Reading an antibody interface through its side chains

The starting design is an antibody Fv that sits mainly on the loops of its target, a lipoprotein with a Yx(FWY)xxD motif.

Target: MRKYIAATLALSAAALFSAGAQAQAVKTQDGVLVNSAGMTLYTFDKDAGGKSACNDQCAKLWPPVMASADAKPMGDLTVITRDDGSKQWASKGKPLYTFSKDAKAGDKSGDNFKDVWHAAKP

Starting design: VH: EVQLVQSGAEVKKPGESLKISCKGSGYIFSLPYIGWVRQMPGKGLEWMGMIYALRSKIYYSEKFKVQVTISADKSISTAYLQWSSLKASDTAMYYCARDDIRSPGAYAYWGQGTLVTVSS VL: DIVMTQTPLSLSVTPGQPASISCRSSQSVEDKYGNKWLHWYLQKPGQSPQLLIYEASNRASGVPDRFSGSGSGTDFTLKISRVEAEDVGVYYCMQSPTSVFTFGQGTKVEIK

The predicted pose of the binder on its target:
């Protein structure tokens, strides 16, 4: 009568995967916010009132961190609606972006770009 | 409606000080770069410098770096261009300009200009 | 400071004909990411300057599609496909890849 031990271990593993999946969109690594691939996230000084001013050509250089239609706020992370109706993650009310010229996880080459782009901190 | 309204025309003598202003409205004043541009009578445009009030950054053309002071007062949404001692060669039209939110450094909005005449 | 050289300095155009203005910089106005920090302005007689083209090829809001910009590196061109009477004035290029900007000398466009 030892069948109860195996069921307990399976339940614990499922809980860990569920927590990891929920945290993948935006996480902290080495003091900066990163996406699920470990790419550095940025904020734009010209974004005001929780609204993104970076569209079109700007968004090609600084791709928004897209949120799913059913994404839920978590801690300092919220969801804003872009001008085209799509959803974007924000941290502390500031919309989040990647930088298309960062080549790999850990790159921060967009920090202080024109003094108006900054690596996002938790 | 973004607006940049500059202070009125000035008639001064060499050696006098002067501070001209550029008041912004219709936007968050500290967010754009605000630049100053000189146009001497019958001449082209010369970039003098700019201020980024949000980050307290001020940049000057090498030509104007020791001749003028650029500043801002965020509480009244106003940028300033200032001389401690005017010369006759400072006679010119002076424009302030603000960049486009999406293209830092591209001046999408301009003040009406301030004519400064320095003569004895 | 980066020197900006415009050619021609003066241009007399028959209405309805094309015009082309060249702007050359003393060093590249592209950044390492390929952004082209070159802008064009028009100053009509008695008016403040107005932005026509930003970042080499993008028309500013309200600018007619007869205005187009192109170029790369150190060599840029503004084209007006059909010059109209309202297009008279002085055209300036300006560079902004760093935090110190400069204008070209200007190109005066007149109707002949």
């Amino acid at each position: 009568m030892r069948k109860y031990i195996a069921a307990t271990l399976a339940l614990s593993a499922a809980a860990l995967f569920s927590a990891g999946a929920q945290a993948q969109a935006v996480k902290t690594q080495d003091g900066v916010l990163v996406n699920s691939a470990g790419m550095t996230l940025y904020t734009f000084d010209k974004d005001a009132g929780g609204k993104s001013a970076c569209n079109d050509q700007c968004a090609k250089l600084w791709p928004p961190v897209m949120a799913s239609a059913d994404a839920k706020p978590m801690g300092d992370l919220t969801v804003i609606t872009r001008d085209d109706g799509s959803k974007q993650w924000a941290s502390k009310g500031k919309p989040l972006y990647t930088f298309s010229k960062d080549a790999k996880a850990g790159d921060k080459s967009g920090d202080n770009f024109k003094d108006v782009w900054h690596a996002a901190k938790p | 409606e973004v607006q940049l309204v500059q202070s009125g025309a000035e008639v001064k003598k060499p050696g006098e000080s002067l501070k001209i202003s550029c008041k912004g409205s219709g936007y968050i004043f500290s967010l754009p770069y605000i630049g100053w541009v000189r146009q001497m009578p019958g001449k082209g445009l010369e970039w003098m410098g700019m201020i980024y009030a949000l980050r307290s950054k001020i940049y000057y053309s090498e030509k104007f770096k020791v001749q003028v002071t650029i500043s801002a007062d965020k509480s009244i949404s106003t940028a300033y261009l200032q001389w401690s001692s005017l010369k006759a060669s400072d006679t010119a039209m002076y424009y302030c300009a603000r960049d486009d939110i999406r293209s830092p450094g591209a001046y999408a909005y301009w003040g009406q200009g301030t004519l400064v005449t320095v003569s004895s | 400071d980066i020197v900006m050289t415009q050619t021609p300095l003066s241009l007399s155009v028959t209405p309805g004909q094309p015009a082309s203005i060249s702007c050359r910089s003393s060093q590249s106005v592209e950044d390492k990411y390929g952004n082209k920090w070159l802008h064009w302005y028009l100053q009509k007689p008695g008016q403040s300057p107005q932005l026509l083209i930003y970042e080499a090829s993008n028309r500013a809001s309200g600018v007619p599609d007869r205005f187009s910009g192109s170029g790369s590196g150190t060599d840029f061109t503004l084209k007006i496909s059909r010059v109209e009477a309202e297009d008279v004035g002085v055209y300036y290029c300006m560079q902004s890849p760093t935090s110190v900007f400069t204008f070209g000398q200007g190109t005066k466009v007149e109707i002949k």

The heavy chain gathers around the target's Asp45, Lys46 and Asp115, while the light chain covers its Phe99, Phe113 and Lys114. Antibody residues are marked heavy or light and numbered sequentially along each chain; unmarked residues belong to the target. All structures and binding effects here are computed, and would need experiments to confirm them.

Heavy Tyr33, in CDR-H1, hydrogen-bonds to Asp115 and the Lys114 backbone. What would you expect swapping heavy tyrosine 33 to aspartate to do to binding? Probably weaken it, the prediction says. No reliable pose emerges, but a short acid plausibly suits the neighborhood of Asp115 poorly.

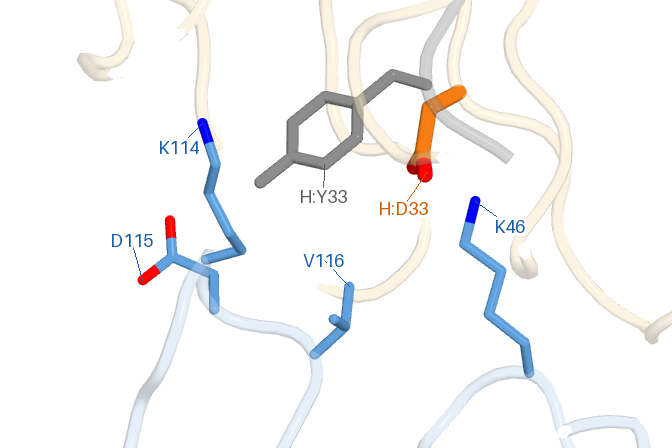
Heavy tyrosine 33 (gray) to aspartate (orange), overlaid on the earlier pose, with target Lys114 and Asp115 in blue. Here and below, any dashes link polar atoms that lie close in one sampled model; some don't hold up in repeat predictions, and the text doesn't count them.

Light Tyr33, in CDR-L1, lies against Phe99, Lys101 and Phe113 and hydrogen-bonds to the Ser109 backbone. Does light tyrosine 33 to phenylalanine improve or worsen predicted binding? It improves it, and this mutant becomes the working design, the base for further swaps. The ring touches all four residues, suggesting that packing matters more here than the hydrogen bond.

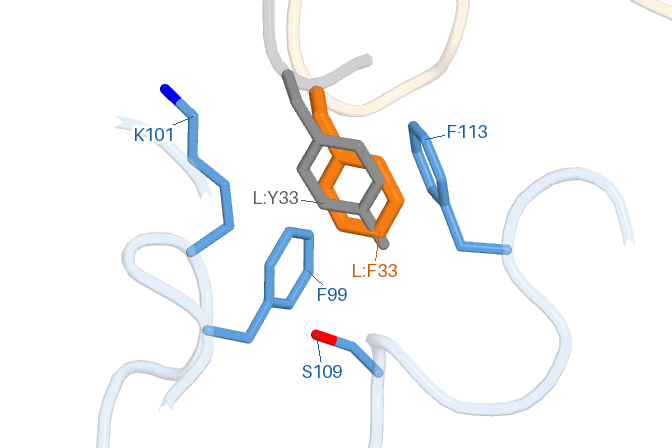
Light tyrosine 33 to phenylalanine, among Phe99, Lys101, Ser109 and Phe113.

Light Phe33 now holds that patch, and light Trp37, in the framework, rests on Phe113 and Lys114. With light phenylalanine 33 to tyrosine plus light tryptophan 37 to leucine, is modelled binding stronger or weaker? Much weaker, with no dependable pose. The drop exceeds the previous gain, so losing the broad tryptophan ring probably contributes.

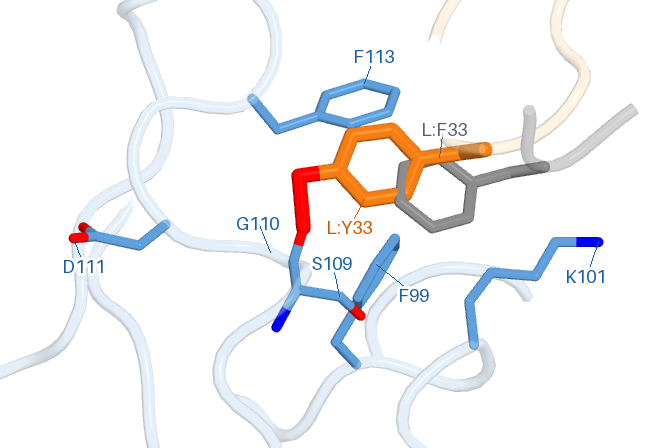
Light phenylalanine 33 to tyrosine, near Phe99, Lys101 and Phe113.

Heavy Arg55, in CDR-H2, forms a salt bridge with Asp45 and both hydrogen-bonds to and leans on His118. Is binding enhanced by heavy arginine 55 to tyrosine? No, it is predicted to be greatly diminished. The mutant's placement is uncertain, but a neutral ring presumably cannot replace the charge pairing.

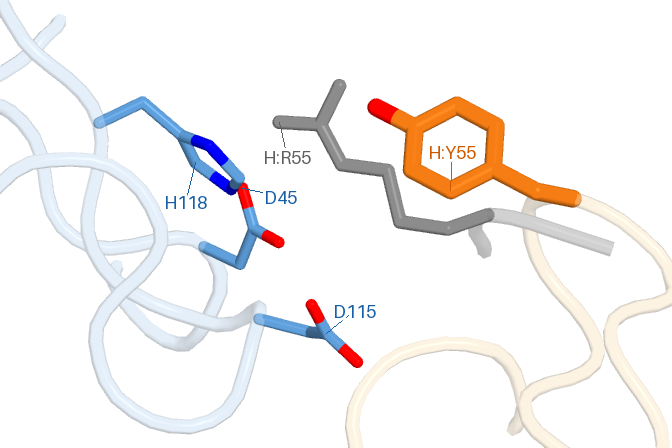
Heavy arginine 55 to tyrosine, overlaid on the earlier pose beside Asp45 and His118.

Heavy Tyr52 hydrogen-bonds to Asp45 and nestles against Asp45, Asp115 and Val116, while light Pro97 grazes Lys114. What might heavy tyrosine 52 to histidine with light proline 97 to glutamine do? The pair is expected to weaken binding sharply. No trustworthy pose results, and neither swap can be blamed alone.

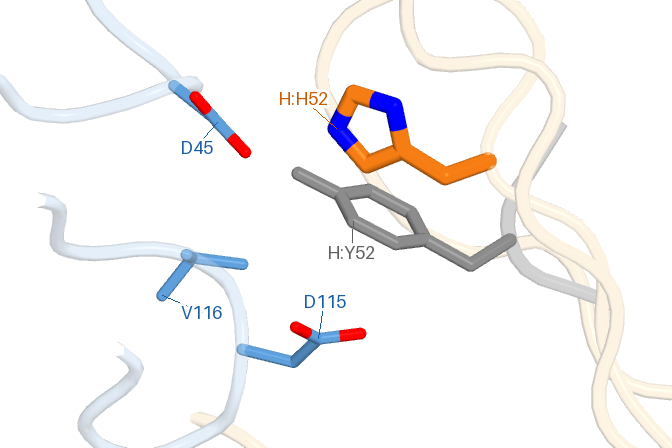
Heavy tyrosine 52 to histidine, beside Asp45, Asp115 and Val116.

At that same CDR-H2 site by Asp45, can you tell whether heavy tyrosine 52 to tryptophan improves or worsens computed binding? It worsens it. Tryptophan keeps the packing partners but loses the hydrogen bond, a likely cost. Heavy Arg55 also stops leaning on His118, and heavy Lys57 on Asp115, although heavy Arg102 gains a salt bridge to Asp56.

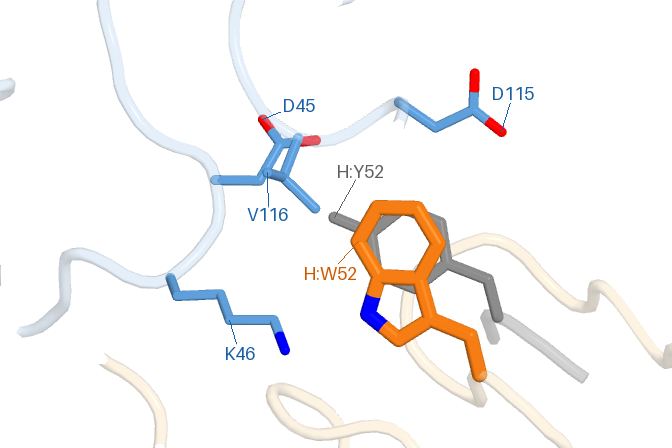
Heavy tyrosine 52 to tryptophan, beside Asp45, Asp115 and Val116.

Heavy Tyr33 still bonds to Lys114 and Asp115, and heavy Ile101, in CDR-H3, touches Phe44 and Lys46. Pick the word for predicted binding after heavy tyrosine 33 to phenylalanine and heavy isoleucine 101 to valine: stronger or weaker? Stronger, and both join the working design. Heavy Phe33 trades the hydrogen bonds for contact with Val116, and heavy Val101 keeps only Lys46. Heavy Pro104 also meets Val116, while heavy Lys57 stops resting on Asp115. Nonpolar packing may help, but the credit cannot be divided.

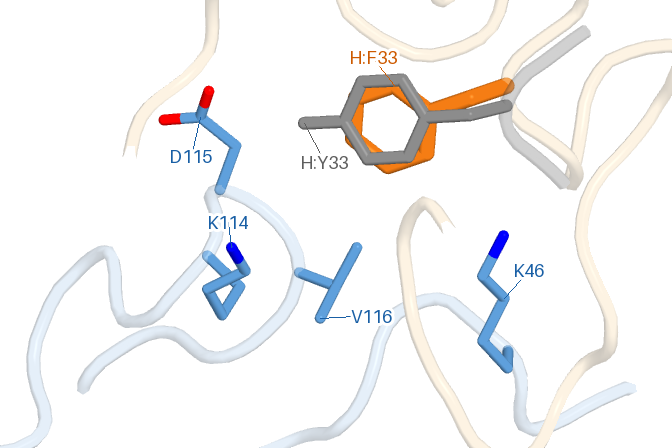
Heavy tyrosine 33 to phenylalanine, near Lys114, Asp115 and Val116.

Heavy Phe33 now touches Val116, whereas light Lys32 has no lasting target contact. Is binding enhanced by heavy phenylalanine 33 to lysine with light lysine 32 to glutamate? No, computed binding falls steeply. Heavy Lys33 hydrogen-bonds to the Lys114 backbone, and light Glu32 finds no steady partner. Losing the ring may account for part of the fall.

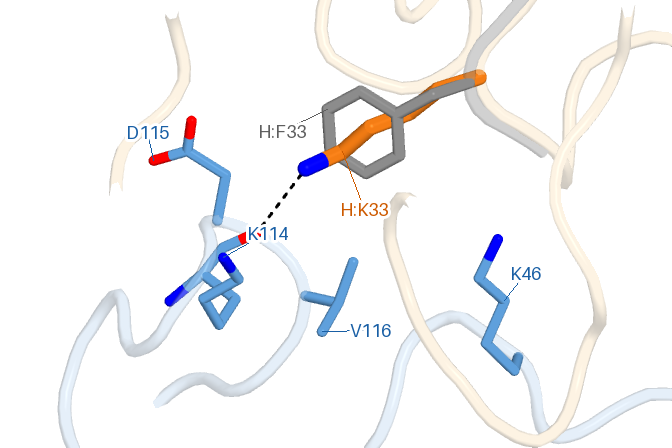
Heavy phenylalanine 33 to lysine, near Lys114, Asp115 and Val116.

Light Phe33 sits among Phe99, Lys101, Ser109 and Phe113. What would you expect from light phenylalanine 33 to leucine? Weaker binding is predicted. Leucine reaches Leu61 and keeps the other contacts except Ser109, so hydrophobicity alone seems insufficient.

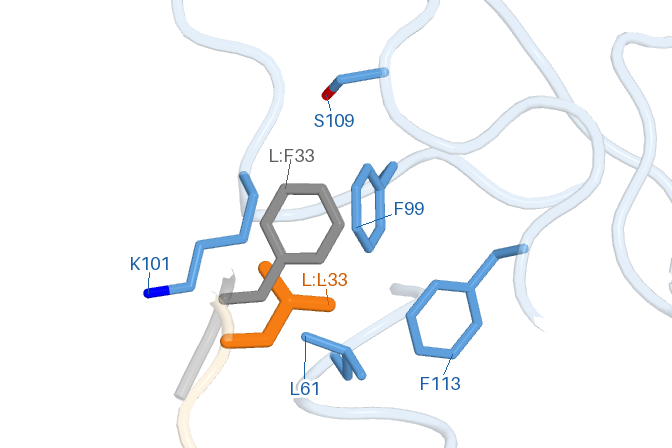
Light phenylalanine 33 to leucine, among Leu61, Phe99 and Phe113.

In the same patch, does light phenylalanine 33 to isoleucine improve or worsen modelled binding? It worsens it. Isoleucine likewise exchanges Ser109 for Leu61. A flat ring probably fits the target's two phenylalanines better than a branched chain does.

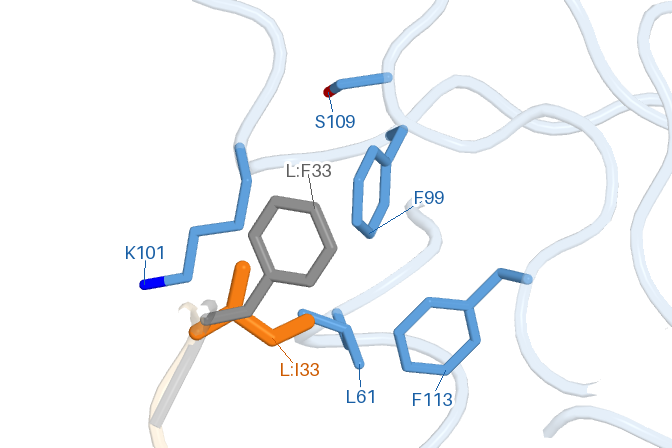
Light phenylalanine 33 to isoleucine, among Leu61, Phe99 and Phe113.

Now take heavy phenylalanine 33 to lysine alone, replacing the ring against Val116. Stronger or weaker? Weaker, by prediction. Lysine again bonds to the Lys114 backbone, while heavy Val101 gains Phe44 and heavy Pro104 loses Val116. With aspartate also faring poorly, this site seems to prefer a ring to either charge. The steeper fall of the double mutant suggests that light Glu32 adds a cost, which its contacts do not explain.

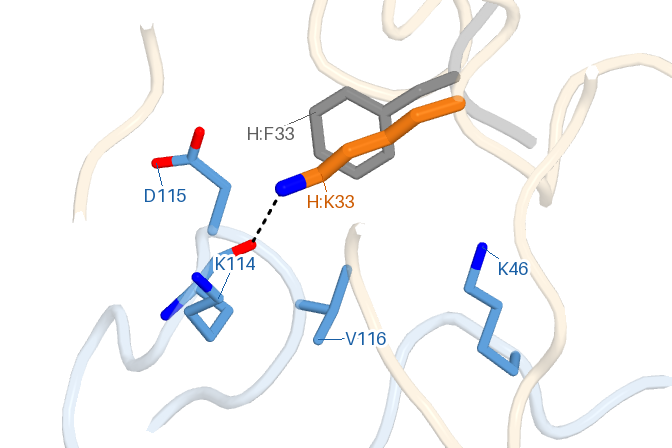
Heavy phenylalanine 33 to lysine, near Lys46, Lys114 and Val116.

Heavy Pro32, in CDR-H1, only brushes Lys46. Is predicted binding enhanced by heavy proline 32 to tyrosine? Yes, and the working design takes this swap. The ring lies against Lys46, which also gains a hydrogen bond to the heavy Asp100 backbone while losing one to that of heavy Leu31. Heavy Phe33 shifts from Val116 to Asp115, and heavy Lys57 loses a salt bridge with Asp115. Enclosing Lys46 more fully plausibly outweighs the losses.

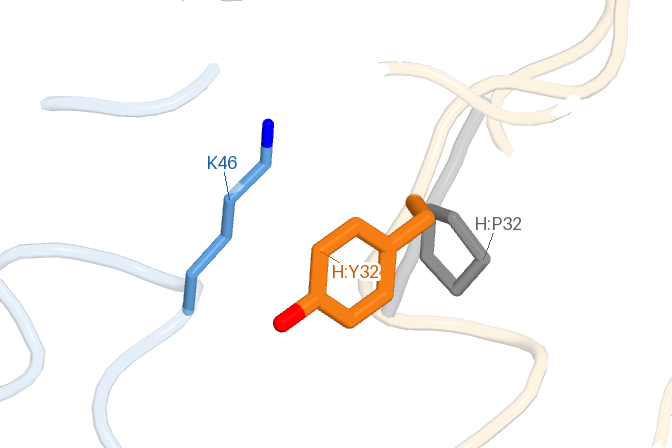
Heavy proline 32 to tyrosine, beside Lys46.

In CDR-H3, heavy Val101 touches Lys46 and heavy Pro104 touches Lys114. What should heavy valine 101 to tyrosine with heavy proline 104 to glutamine do to binding? Weaken it greatly, according to the prediction. Heavy Tyr101 meets Ala53 instead, and heavy Gln104 keeps Lys114 and bonds to its backbone. Heavy Asp100 loses its bond to Lys46, so a looser hold on that lysine may be the pair's problem.

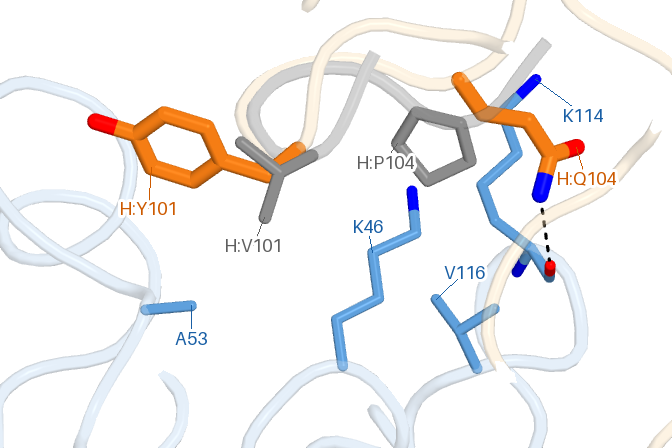
Heavy valine 101 to tyrosine and heavy proline 104 to glutamine, near Lys46, Ala53 and Lys114.

Heavy Leu54, in CDR-H2, rests against Asp45. Does heavy leucine 54 to isoleucine improve or worsen computed binding? Neither; it looks neutral, and leucine stays. Isoleucine hardly reaches Asp45, suggesting that this contact contributes little.

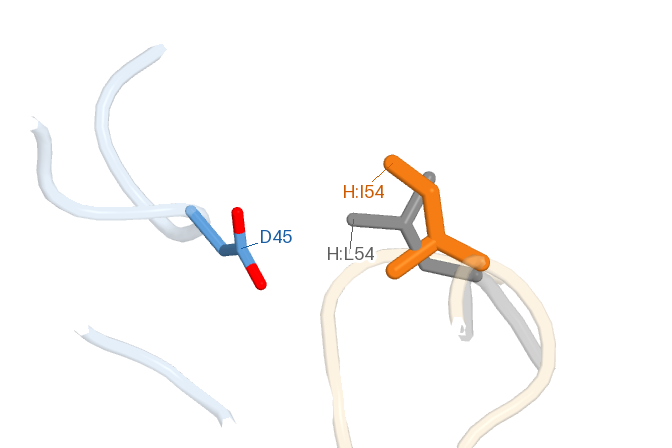
Heavy leucine 54 to isoleucine, beside Asp45.

Light Phe33 still contacts Phe99, Lys101, Ser109 and Phe113. Choose a word for predicted binding after light phenylalanine 33 to tyrosine: stronger or weaker? Neither; about equal, so phenylalanine stays. Tyrosine keeps all but Ser109. Phenylalanine's earlier advantage may depend on the rest of the design, and the ring appears to be what counts.

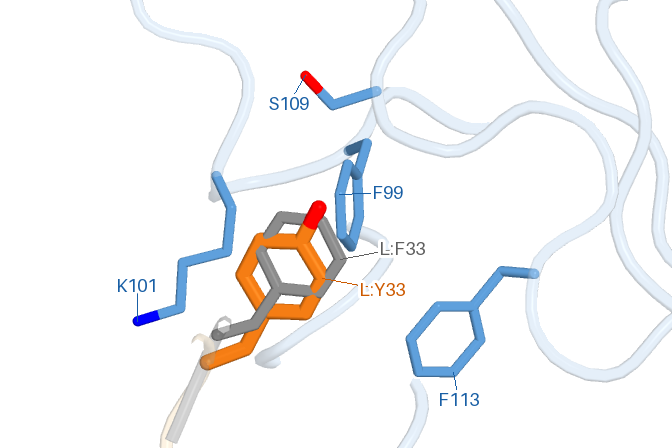
Light phenylalanine 33 to tyrosine, among Phe99, Lys101, Ser109 and Phe113.

Heavy Pro104 lies against Lys114, which the backbone of light Ser96, in CDR-L3, hydrogen-bonds. Is modelled binding enhanced by heavy proline 104 to leucine with light serine 96 to glycine? No, it is essentially unaltered, and neither swap is kept. Glycine preserves the backbone bond, while leucine adds Lys46 and Val116, and heavy Val101 adds Phe44 and Ala53. Lys46 switches backbone partners from heavy Asp100 to heavy Leu31. The extra contacts bring no evident benefit.

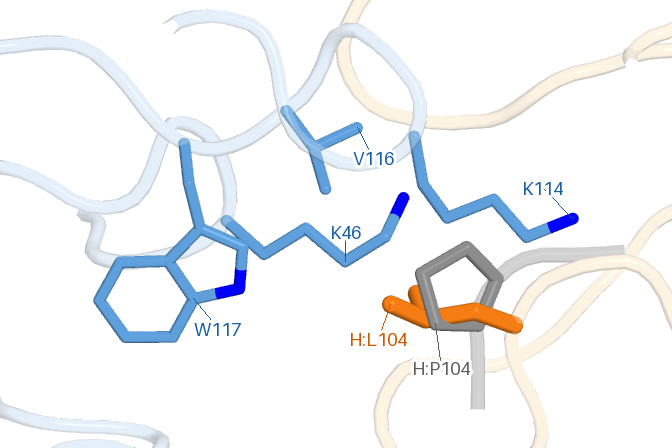
Heavy proline 104 to leucine, near Lys46, Lys114 and Val116.

Heavy Arg55 still engages Asp45 and His118. What would you expect heavy arginine 55 to asparagine to do, if anything? It is predicted to weaken binding severely. Asparagine makes no lasting target contact. Taken with the tyrosine mutant, this suggests that the site needs arginine's combination of charge and reach.

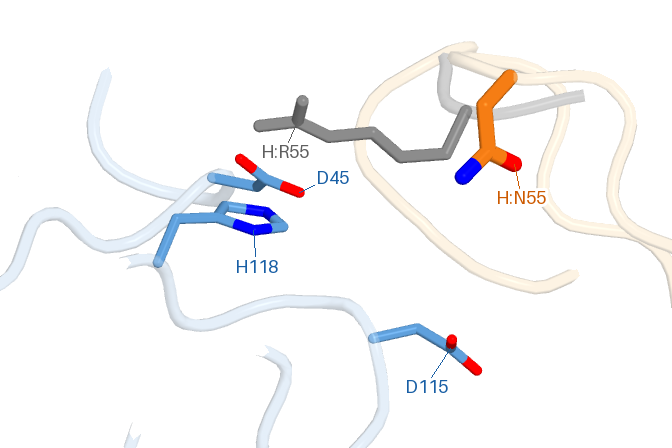
Heavy arginine 55 to asparagine, near Asp45, Asp115 and His118.

The best design of the series carries heavy Tyr32, heavy Phe33, heavy Val101 and light Phe33. It is predicted to bind far better than the start, with a confidently modelled interface.

Final design: VH: EVQLVQSGAEVKKPGESLKISCKGSGYIFSLYFIGWVRQMPGKGLEWMGMIYALRSKIYYSEKFKVQVTISADKSISTAYLQWSSLKASDTAMYYCARDDVRSPGAYAYWGQGTLVTVSS VL: DIVMTQTPLSLSVTPGQPASISCRSSQSVEDKFGNKWLHWYLQKPGQSPQLLIYEASNRASGVPDRFSGSGSGTDFTLKISRVEAEDVGVYYCMQSPTSVFTFGQGTKVEIK

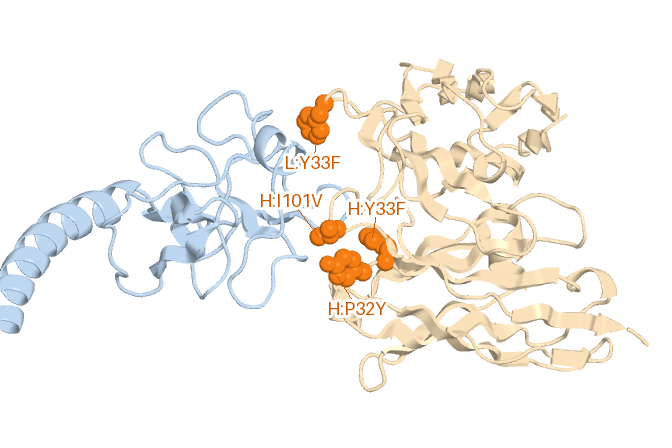
The final complex, with the target pale blue, the antibody pale orange and side chains that differ from the start as orange spheres.

Against this target, the predictions favor specific polar partners for the charged residues. Heavy Arg55 and heavy Tyr52 engage Asp45, heavy Tyr59 bonds to Asp115, and heavy Asp99 pairs with Lys46, though the last two are never varied. They also favor aromatic rings against the loops: tyrosine at heavy 32 on Lys46, phenylalanine at heavy 33 by Asp115, phenylalanine or tyrosine at light 33 by Phe99 and Phe113, and probably tryptophan at light 37. A compact nonpolar residue seems to suit heavy 101, although that evidence comes only from paired swaps.

The predictions argue against a charge at heavy 33, a branched aliphatic chain at light 33, or giving up heavy Tyr52 or heavy Arg55. They tolerate isoleucine at heavy 54, and leucine at heavy 104 together with glycine at light 96, but do not reward added contacts for their own sake.